# Substitutions in a minibinder against UPF0235 protein E6J61_01705

The target is UPF0235 protein E6J61_01705 from a Deltaproteobacteria bacterium, and the starting design is an 81-residue minibinder. Every structure and binding effect described here is computed, not measured.

Target sequence: MGNDLELRIRAQPGARQTEVNGLHGELLKIRVRARAIEGAANEALLEFLADELQVPRGRCELVSGEKHREKRILVREAPRAHCESVLARWAAQGRTSS

Starting design: SLKEIVREAERKYGLTIQVFREPKGKYSEVNIILYHKGRLVNLANYEVSSDEEAKKKIDELAKKQKKAIKEGKPFFSDANN

Folding the sequences together gives this model.
Amino acid sequence: MGNDLELRIRAQPGARQTEVNGLHGELLKIRVRARAIEGAANEALLEFLADELQVPRGRCELVSGEKHREKRILVREAPRAHCESVLARWAAQGRTSS
Amino acid sequence: SLKEIVREAERKYGLTIQVFREPKGKYSEVNIILYHKGRLVNLANYEVSSDEEAKKKIDELAKKQKKAIKEGKPFFSDANN
């Protein structure tokens, strides 16, 4: 579908809050509020993305990287205008930090 | 020039391409934004040390995105999976 979004993510567990930390290459860096790279971290990440992108949780699917820091997540039927605004904001977050 | 590099890539891949370049001493940080038919389709950030390196990053990203669009894949898709 033309509205499906696939995110490539580099996850870092152990954060106090789940937050986006800019881009590195095409990877979206996300610190995840969870202790390990496994089921709890994956669920926290999917819930965070669903909330930020304003899609139902059931439309977010981890497609690869279940036990790895680099993950691919498919968001089905993503609302394009909102998602484009969020993605642009996330891309900008690293430009002004030292 | 970076302008000419971007213009050539736009023609070659059928995309609209914005590049923002910020010098960081010995290298530059480049943000590449790809649009297709007025819609954002990809974003990337790279550190480069020359216009030639920037060209390689732009071409690689644009080529992958054109292939993903042609194959009907989601936006931000990596054509190689």
């Amino acid at each position: 579908m033309g509205n499906d979004l696939e995110l490539r993510i580099r996850a870092q567990p152990g954060a106090r809050q789940t937050e986006v930390n800019g881009l590195h290459g095409e990877l979206l860096k996300i610190r995840v509020r969870a202790r390990a790279i496994e089921g709890a971290a994956n669920e926290a990440l999917l819930e965070f993305l669903a909330d930020e992108l304003q899609v139902p949780r059931g439309r977010c699917e981890l497609v690869s990287g279940e036990k790895h820091r680099e993950k691919r997540i498919l968001v089905r039927e993503a609302p394009r205008a909102h998602c484009e605004s969020v993605l642009a904001r996330w891309a900008a977050q690293g430009r002004t930090s030292s | 020039s970076l302008k000419e590099i971007v213009r050539e890539a736009e023609r070659k891949y059928g995309l609209t391409i914005q590049v923002f370049r910020e010098p960081k001493g010995k290298y530059s940080e480049v943000n590449i934004i790809l649009y297709h038919k007025g819609r954002l389709v990809n974003l990337a950030n790279y550190e480069v040390s020359s216009d030639e390196e920037a060209k390689k990053k732009i071409d690689e990203l644009a080529k992958k995105q054109k292939k993903a669009i042609k194959e009907g894949k989601p936006f931000f898709s990596d054509a190689n999976n």

Residues belong to the binder unless marked as the target's. The binder's third strand lies against the target, with L40 and L43 on a helix and N45 hydrogen-bonded, backbone to backbone, to target G25. From the second helix, K64 forms a salt bridge with target E26. The C-terminal loop runs along the target's N-terminal segment, resting F75 and F76 on target L5.

## 1. R39->N

R39, in the third strand, forms a salt bridge with target E84 but also lies against the like-charged target R80. Asparagine is expected to reduce affinity. The mutant cannot be placed reliably, but losing the salt bridge may cost more than relieving the repulsion gains.

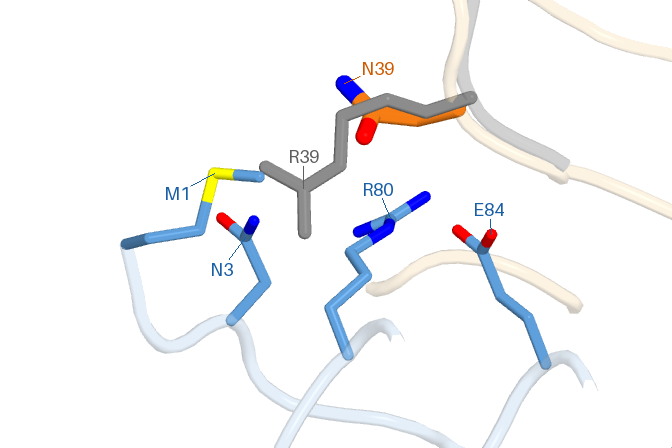
R39->N near target R80 and E84, with the old side chain in gray, the new one in orange and target residues in blue. In every panel, a dashed line is a polar contact in that particular model; the text follows the consensus of the predictions, so the two can differ.

## 2. F75->M/S77->H

In the C-terminal loop, F75 touches target N3, D4, L5 and R80 and pairs its backbone with target D4 and E6. S77 hydrogen-bonds to target E6. By the model, this mutant is less likely to bind. Its pose is uncertain, and either the lost ring or the altered hydrogen-bonding group could be responsible.

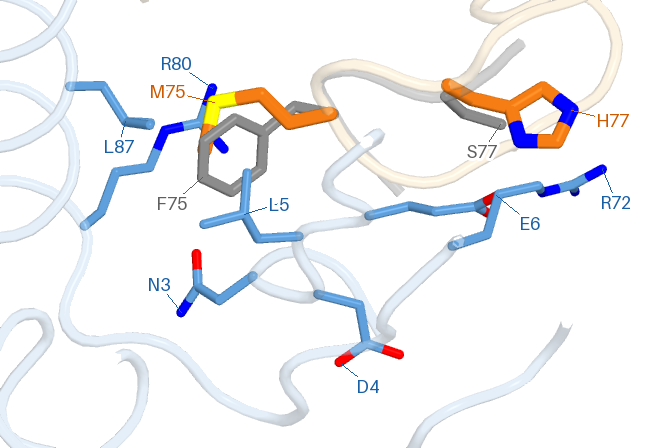
F75->M/S77->H beside target N3, D4, L5, E6 and R80.

## 3. A9->G/L43->A/N45->E

A9, in the first helix, has no stable target contact. L43 rests on target L87 and A91, and N45 pairs with target G25. Predicted affinity falls sharply, and no dependable pose emerges. Glycine may loosen the helix, alanine offers less hydrophobic surface and glutamate adds a charge, but these effects cannot be separated.

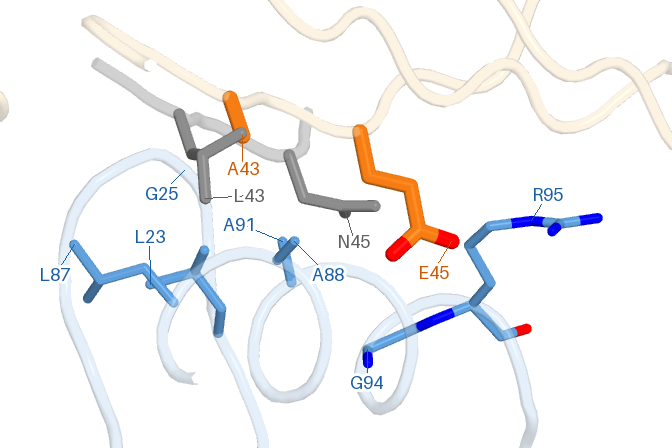
L43->A/N45->E with target L23, G25, L87 and A91.

## 4. L43->Y

Here L43, the contact with target L87 and A91, changes alone. The substitution is expected to enhance affinity, and the mutant becomes the current lead.

Y43 keeps both contacts and also reaches target L23, suggesting that the larger ring covers this hydrophobic patch better. The binder shifts: N31 hydrogen-bonds to the backbone of target A91, I33 meets that same residue, and L40 gains target L87. Meanwhile, P74 loses its contacts with target D4, L5 and E6.

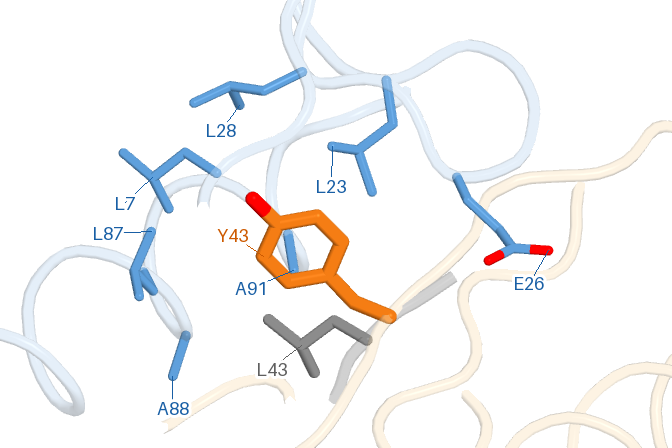
L43->Y among target L23, L87 and A91.

## 5. L40->Q/N45->A

In the current lead, L40 lies against target E84 and L87, with a backbone hydrogen bond to the former. N45 touches target L23 and pairs with target G25. The model makes this mutant much less likely to bind and leaves its position unresolved. Polar glutamine may suit the nonpolar contact poorly, though shortening N45 could matter as much.

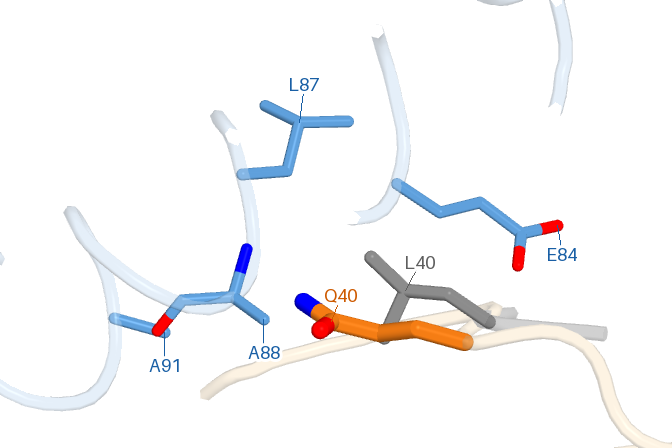
L40->Q laid onto the earlier pose, near target E84, L87 and A88.

## 6. N45->Y

N45, next to target L23 and G25, is now the sole residue changed. Tyrosine is expected to reduce affinity greatly, and there is no trustworthy pose. Because the bond to target G25 uses the backbone, the contacts do not fully explain this. Perhaps asparagine's particular size and polarity help the two backbones meet.

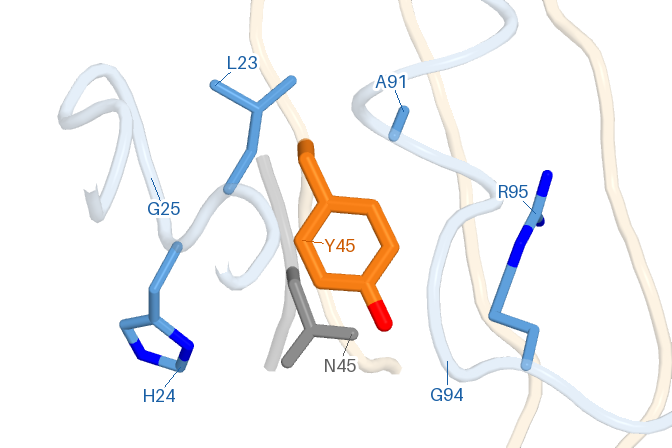
N45->Y beside target L23, H24 and G25.

## 7. E29->R

E29, in the second strand, only grazes target R95. With arginine here, binding is far less likely in the model. The geometry is unclear, but charges act beyond direct contact, so the reversal may turn attraction to target R95 into repulsion.

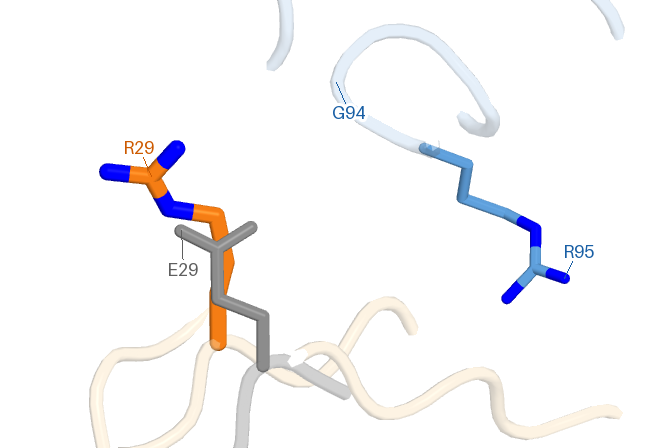
E29->R near target G94 and R95.

## 8. A44->V/N45->L

A44 sits against target E26, while N45 meets target L23 and G25. A large loss of affinity is predicted, without a settled pose. Valine's branch may crowd the target loop, or leucine, although close to asparagine in size, may lack a polarity that matters here.

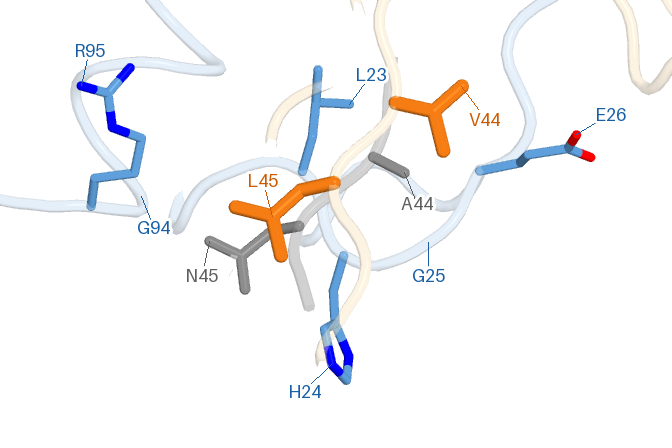
A44->V/N45->L along target L23, H24, G25 and E26.

## 9. E22->W/F76->L/S77->Y

E22, in the first strand, makes no lasting contact. In the current lead, F76 nestles among target L5, C83, E84 and L87, and S77 pairs its backbone with target D4. Together the substitutions are expected to reduce affinity severely. No reliable structure is available; leucine may underfill the site of F76, but either new aromatic residue could also interfere.

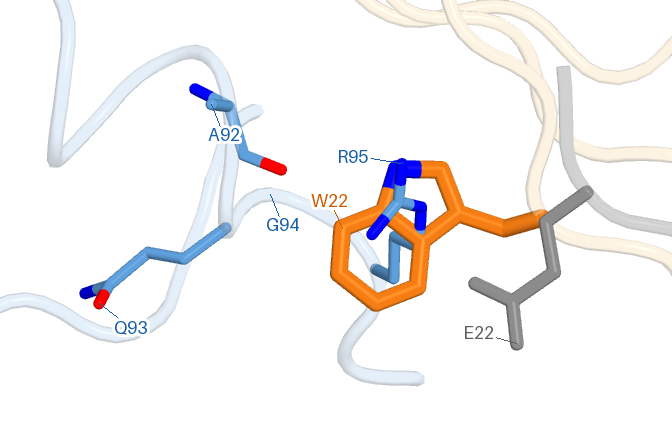
E22->W laid onto the earlier pose, near target Q93, G94 and R95.

## 10. L40->Q/A44->L/K64->A

L40 contacts target E84 and L87. A44 and K64 both touch target E26, with K64 forming a salt bridge despite the like charge of target R8 nearby. This mutant is much less likely to bind, by the model, and its placement is doubtful. Weaker nonpolar packing, crowding at position 44 and the missing salt bridge are all plausible causes.

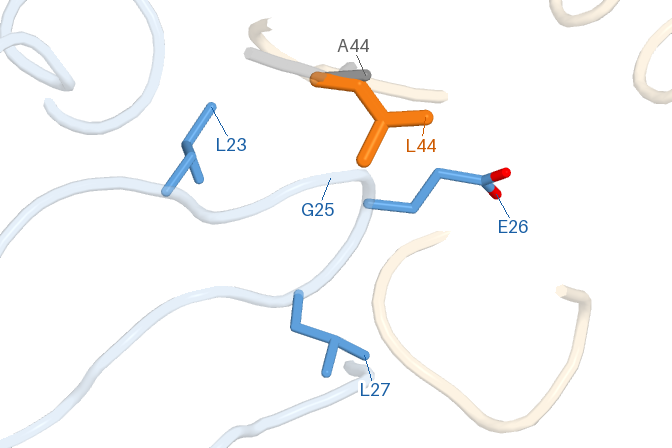
A44->L laid onto the earlier pose, beside target L23, G25 and E26.

## 11. H36->F/G38->Q

H36, in the second strand, has no persistent target contact, and G38, in the following loop, just brushes target E84. The pair is expected to enhance affinity, and both substitutions join Y43 in the current lead.

Neither new side chain holds a contact with the target, although F20 in the first strand now rests on target R95. The contacts offer little explanation; an indirect effect on the binder's sheet is possible.

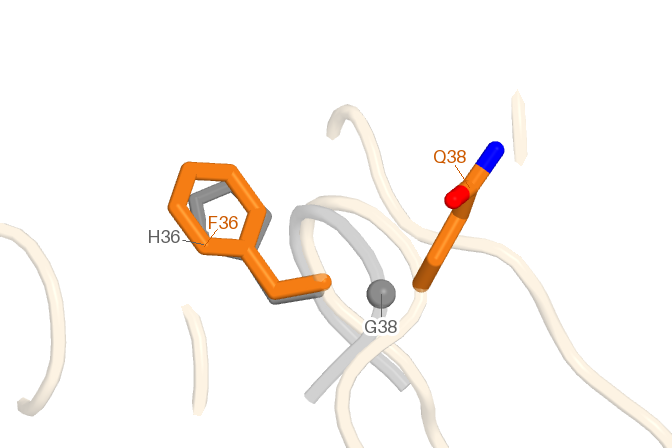
H36->F/G38->Q, with no target residue close enough to be drawn.

## 12. I69->L/P74->K

I69, in the second helix, has no regular partner on the target. In the current lead, P74 again touches target D4 and L5. Modelled affinity drops steeply, and the complex is poorly defined. Proline restricts backbone motion, so lysine may leave the C-terminal loop too flexible, though I69->L could contribute.

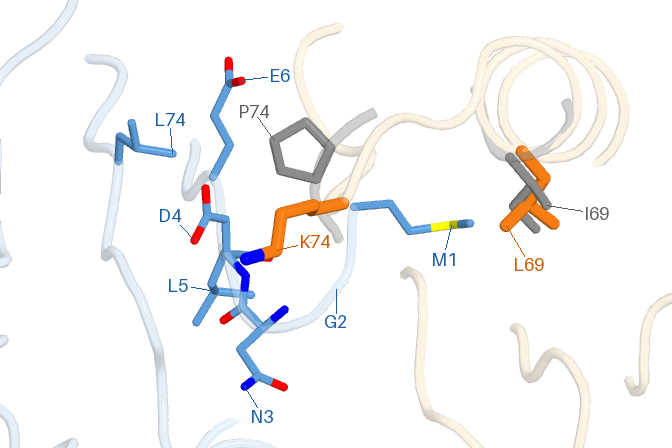
I69->L/P74->K laid onto the earlier pose, with target D4, L5 and E6.

## 13. R39->S/S77->F/D78->S

R39 still forms its salt bridge with target E84 while lying against target R80. S77 and D78 make only glancing contact with target E6 and R8, respectively. By the model, this mutant is more likely to bind, and it becomes the current lead.

In a shifted pose, F77 lies against target N3, L5, R80 and E84, and S78 pairs its backbone with target D4. S39 scarcely reaches target E84. N42 gains a hydrogen bond to target E26, F75 gains packing and a backbone hydrogen bond with target R8, and K64 is no longer near that arginine. The new aromatic packing and reduced repulsion may outweigh the lost salt bridge, but no single substitution can be credited.

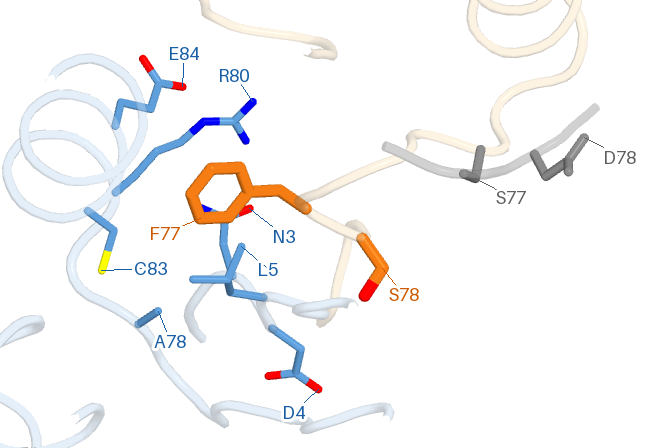
S77->F/D78->S, with the old binder laid onto the new pose, near target N3, D4, L5, R80 and E84.

## 14. L40->T

L40 now rests on target L87 and A88. Threonine is expected to reduce affinity substantially. Although the mutant has no clear pose, a shorter, more polar side chain probably cannot cover this hydrophobic face of the helix.

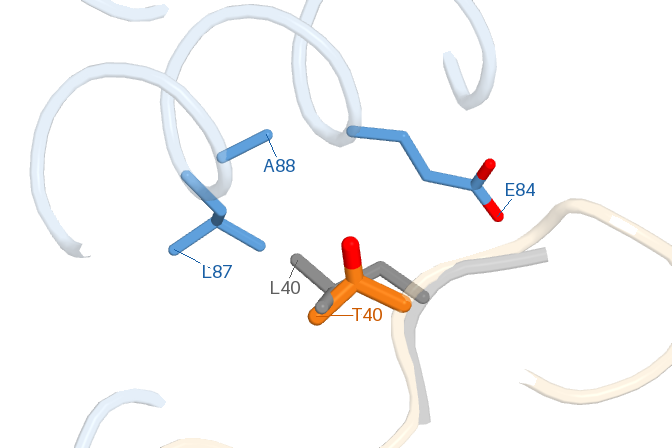
L40->T laid onto the earlier pose, beside target E84, L87 and A88.

## 15. V19->T/A44->S/F77->E

V19, in the first strand, lacks a stable target contact. A44 touches target E26, and F77 sits among target N3, L5, R80 and E84. The model finds binding far less likely and gives no firm arrangement. Replacing the ring with a negative charge near target E84 is a plausible cause, but the other polar substitutions may share the blame.

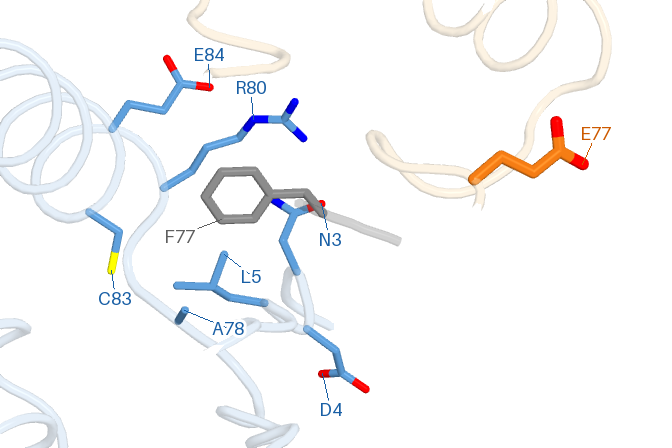
F77->E laid onto the earlier pose, among target N3, L5, R80 and E84.

## 16. I33->R/L40->E/N45->L

I33, in the second strand, touches target A91. L40 covers target L87 and A88, and N45 meets target L23 and G25. Expected affinity is much lower, with the pose undetermined. Charged groups probably fare poorly against the nonpolar helix surface, and replacing N45 may add to the loss.

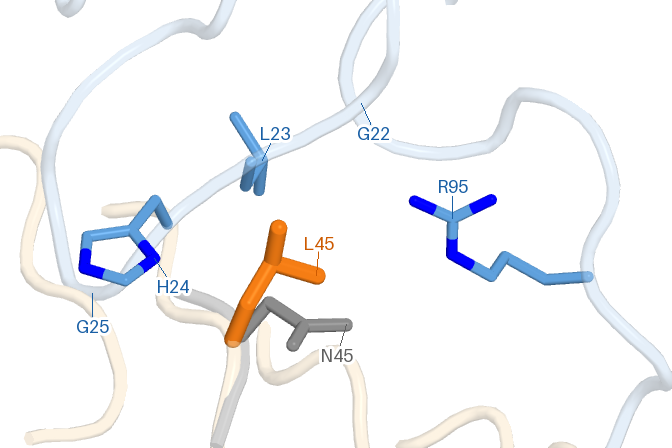
N45->L laid onto the earlier pose, beside target L23, H24 and G25.

## 17. E22->Q

E22 now skims target G94 and R95. Predicted affinity is essentially unchanged, so the current lead keeps glutamate. Q22 rests against target R95, which suggests that this peripheral position does not need a negative charge.

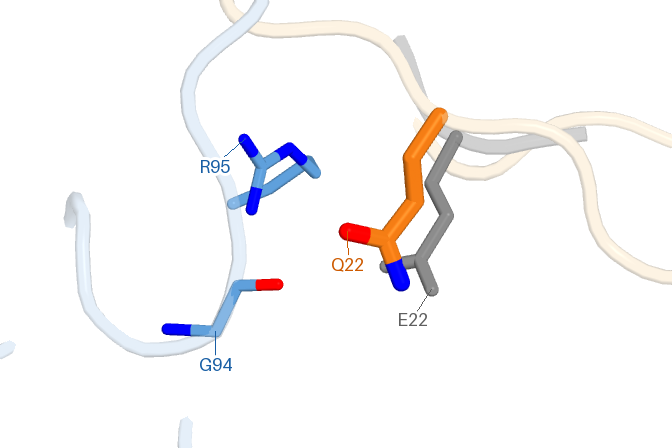
E22->Q near target G94 and R95.

## 18. E22->K/F76->W

E22 lies just within reach of target G94 and R95. F76 contacts target L5 and L87 and pairs its backbone with target E6. The combination is expected to reduce affinity and is not kept.

The binder shifts, and K22 hydrogen-bonds to the backbone of target G94 and S97. W76 touches target N3, L5, A78, R80, C83 and E84, hydrogen-bonding to the last. However, it gives up target L87 and the pairing with target E6, while F75 loses target R8 and E26. The larger ring may pull the loop out of register, although K22 could also play a part.

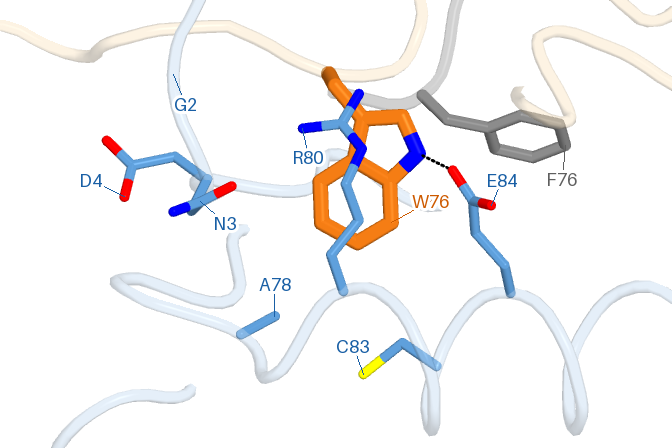
F76->W among target N3, A78, R80, C83 and E84.

## 19. Y43->A/N45->Q/F76->L

Y43 spans target L23, L87 and A91, N45 pairs with target G25, and F76 contacts target L5, E6 and L87. According to the model, the mutant is much less likely to bind. No convincing pose is found, but removing both rings from around target L87 probably weakens packing, and the longer amide at position 45 may fit poorly.

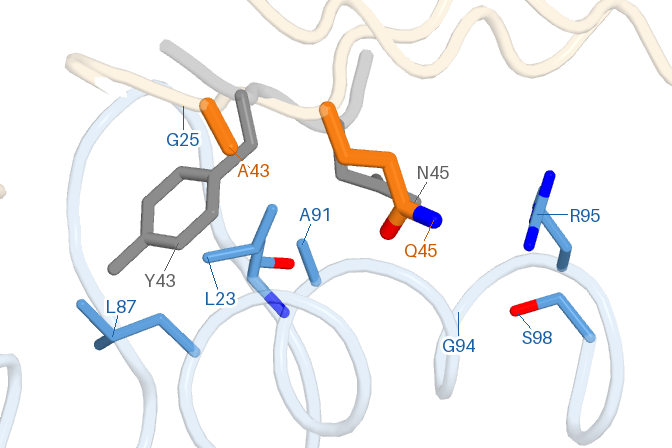
Y43->A/N45->Q with target L23, G25, L87 and A91.

## The final design and what the target favors

The best design is mutant 13, which carries H36->F/G38->Q/R39->S/L43->Y/S77->F/D78->S. By the model, it is far more likely to bind than the starting design, and its interface is predicted with confidence.

Final sequence: SLKEIVREAERKYGLTIQVFREPKGKYSEVNIILYFKQSLVNYANYEVSSDEEAKKKIDELAKKQKKAIKEGKPFFFSANN

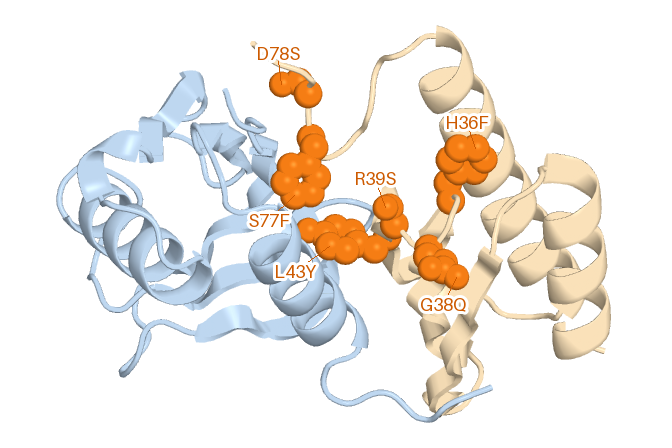
The final complex, with the target in pale blue, the binder in pale orange and side chains that differ from the start as orange spheres.

The predictions favor hydrophobic coverage of target L23, L87, A88 and A91, supplied by leucine at binder position 40 and tyrosine at 43, with I33 alongside. At target G25 and E26, they favor keeping N45, since every mutant that replaces it fares much worse. A small A44 and a positive K64 also appear suitable, although neither is tested alone.

In the C-terminal loop, the favored arrangement has P74 followed by phenylalanines at 75, 76 and 77, with backbone pairing to target D4 and E6. This evidence comes from combined substitutions, so it supports the arrangement more than any one residue.

The predictions argue against short or polar replacements for L40, a positive charge at position 29 near target R95, and combinations that remove interface rings or trade the loop's backbone pairing for extra side-chain contact.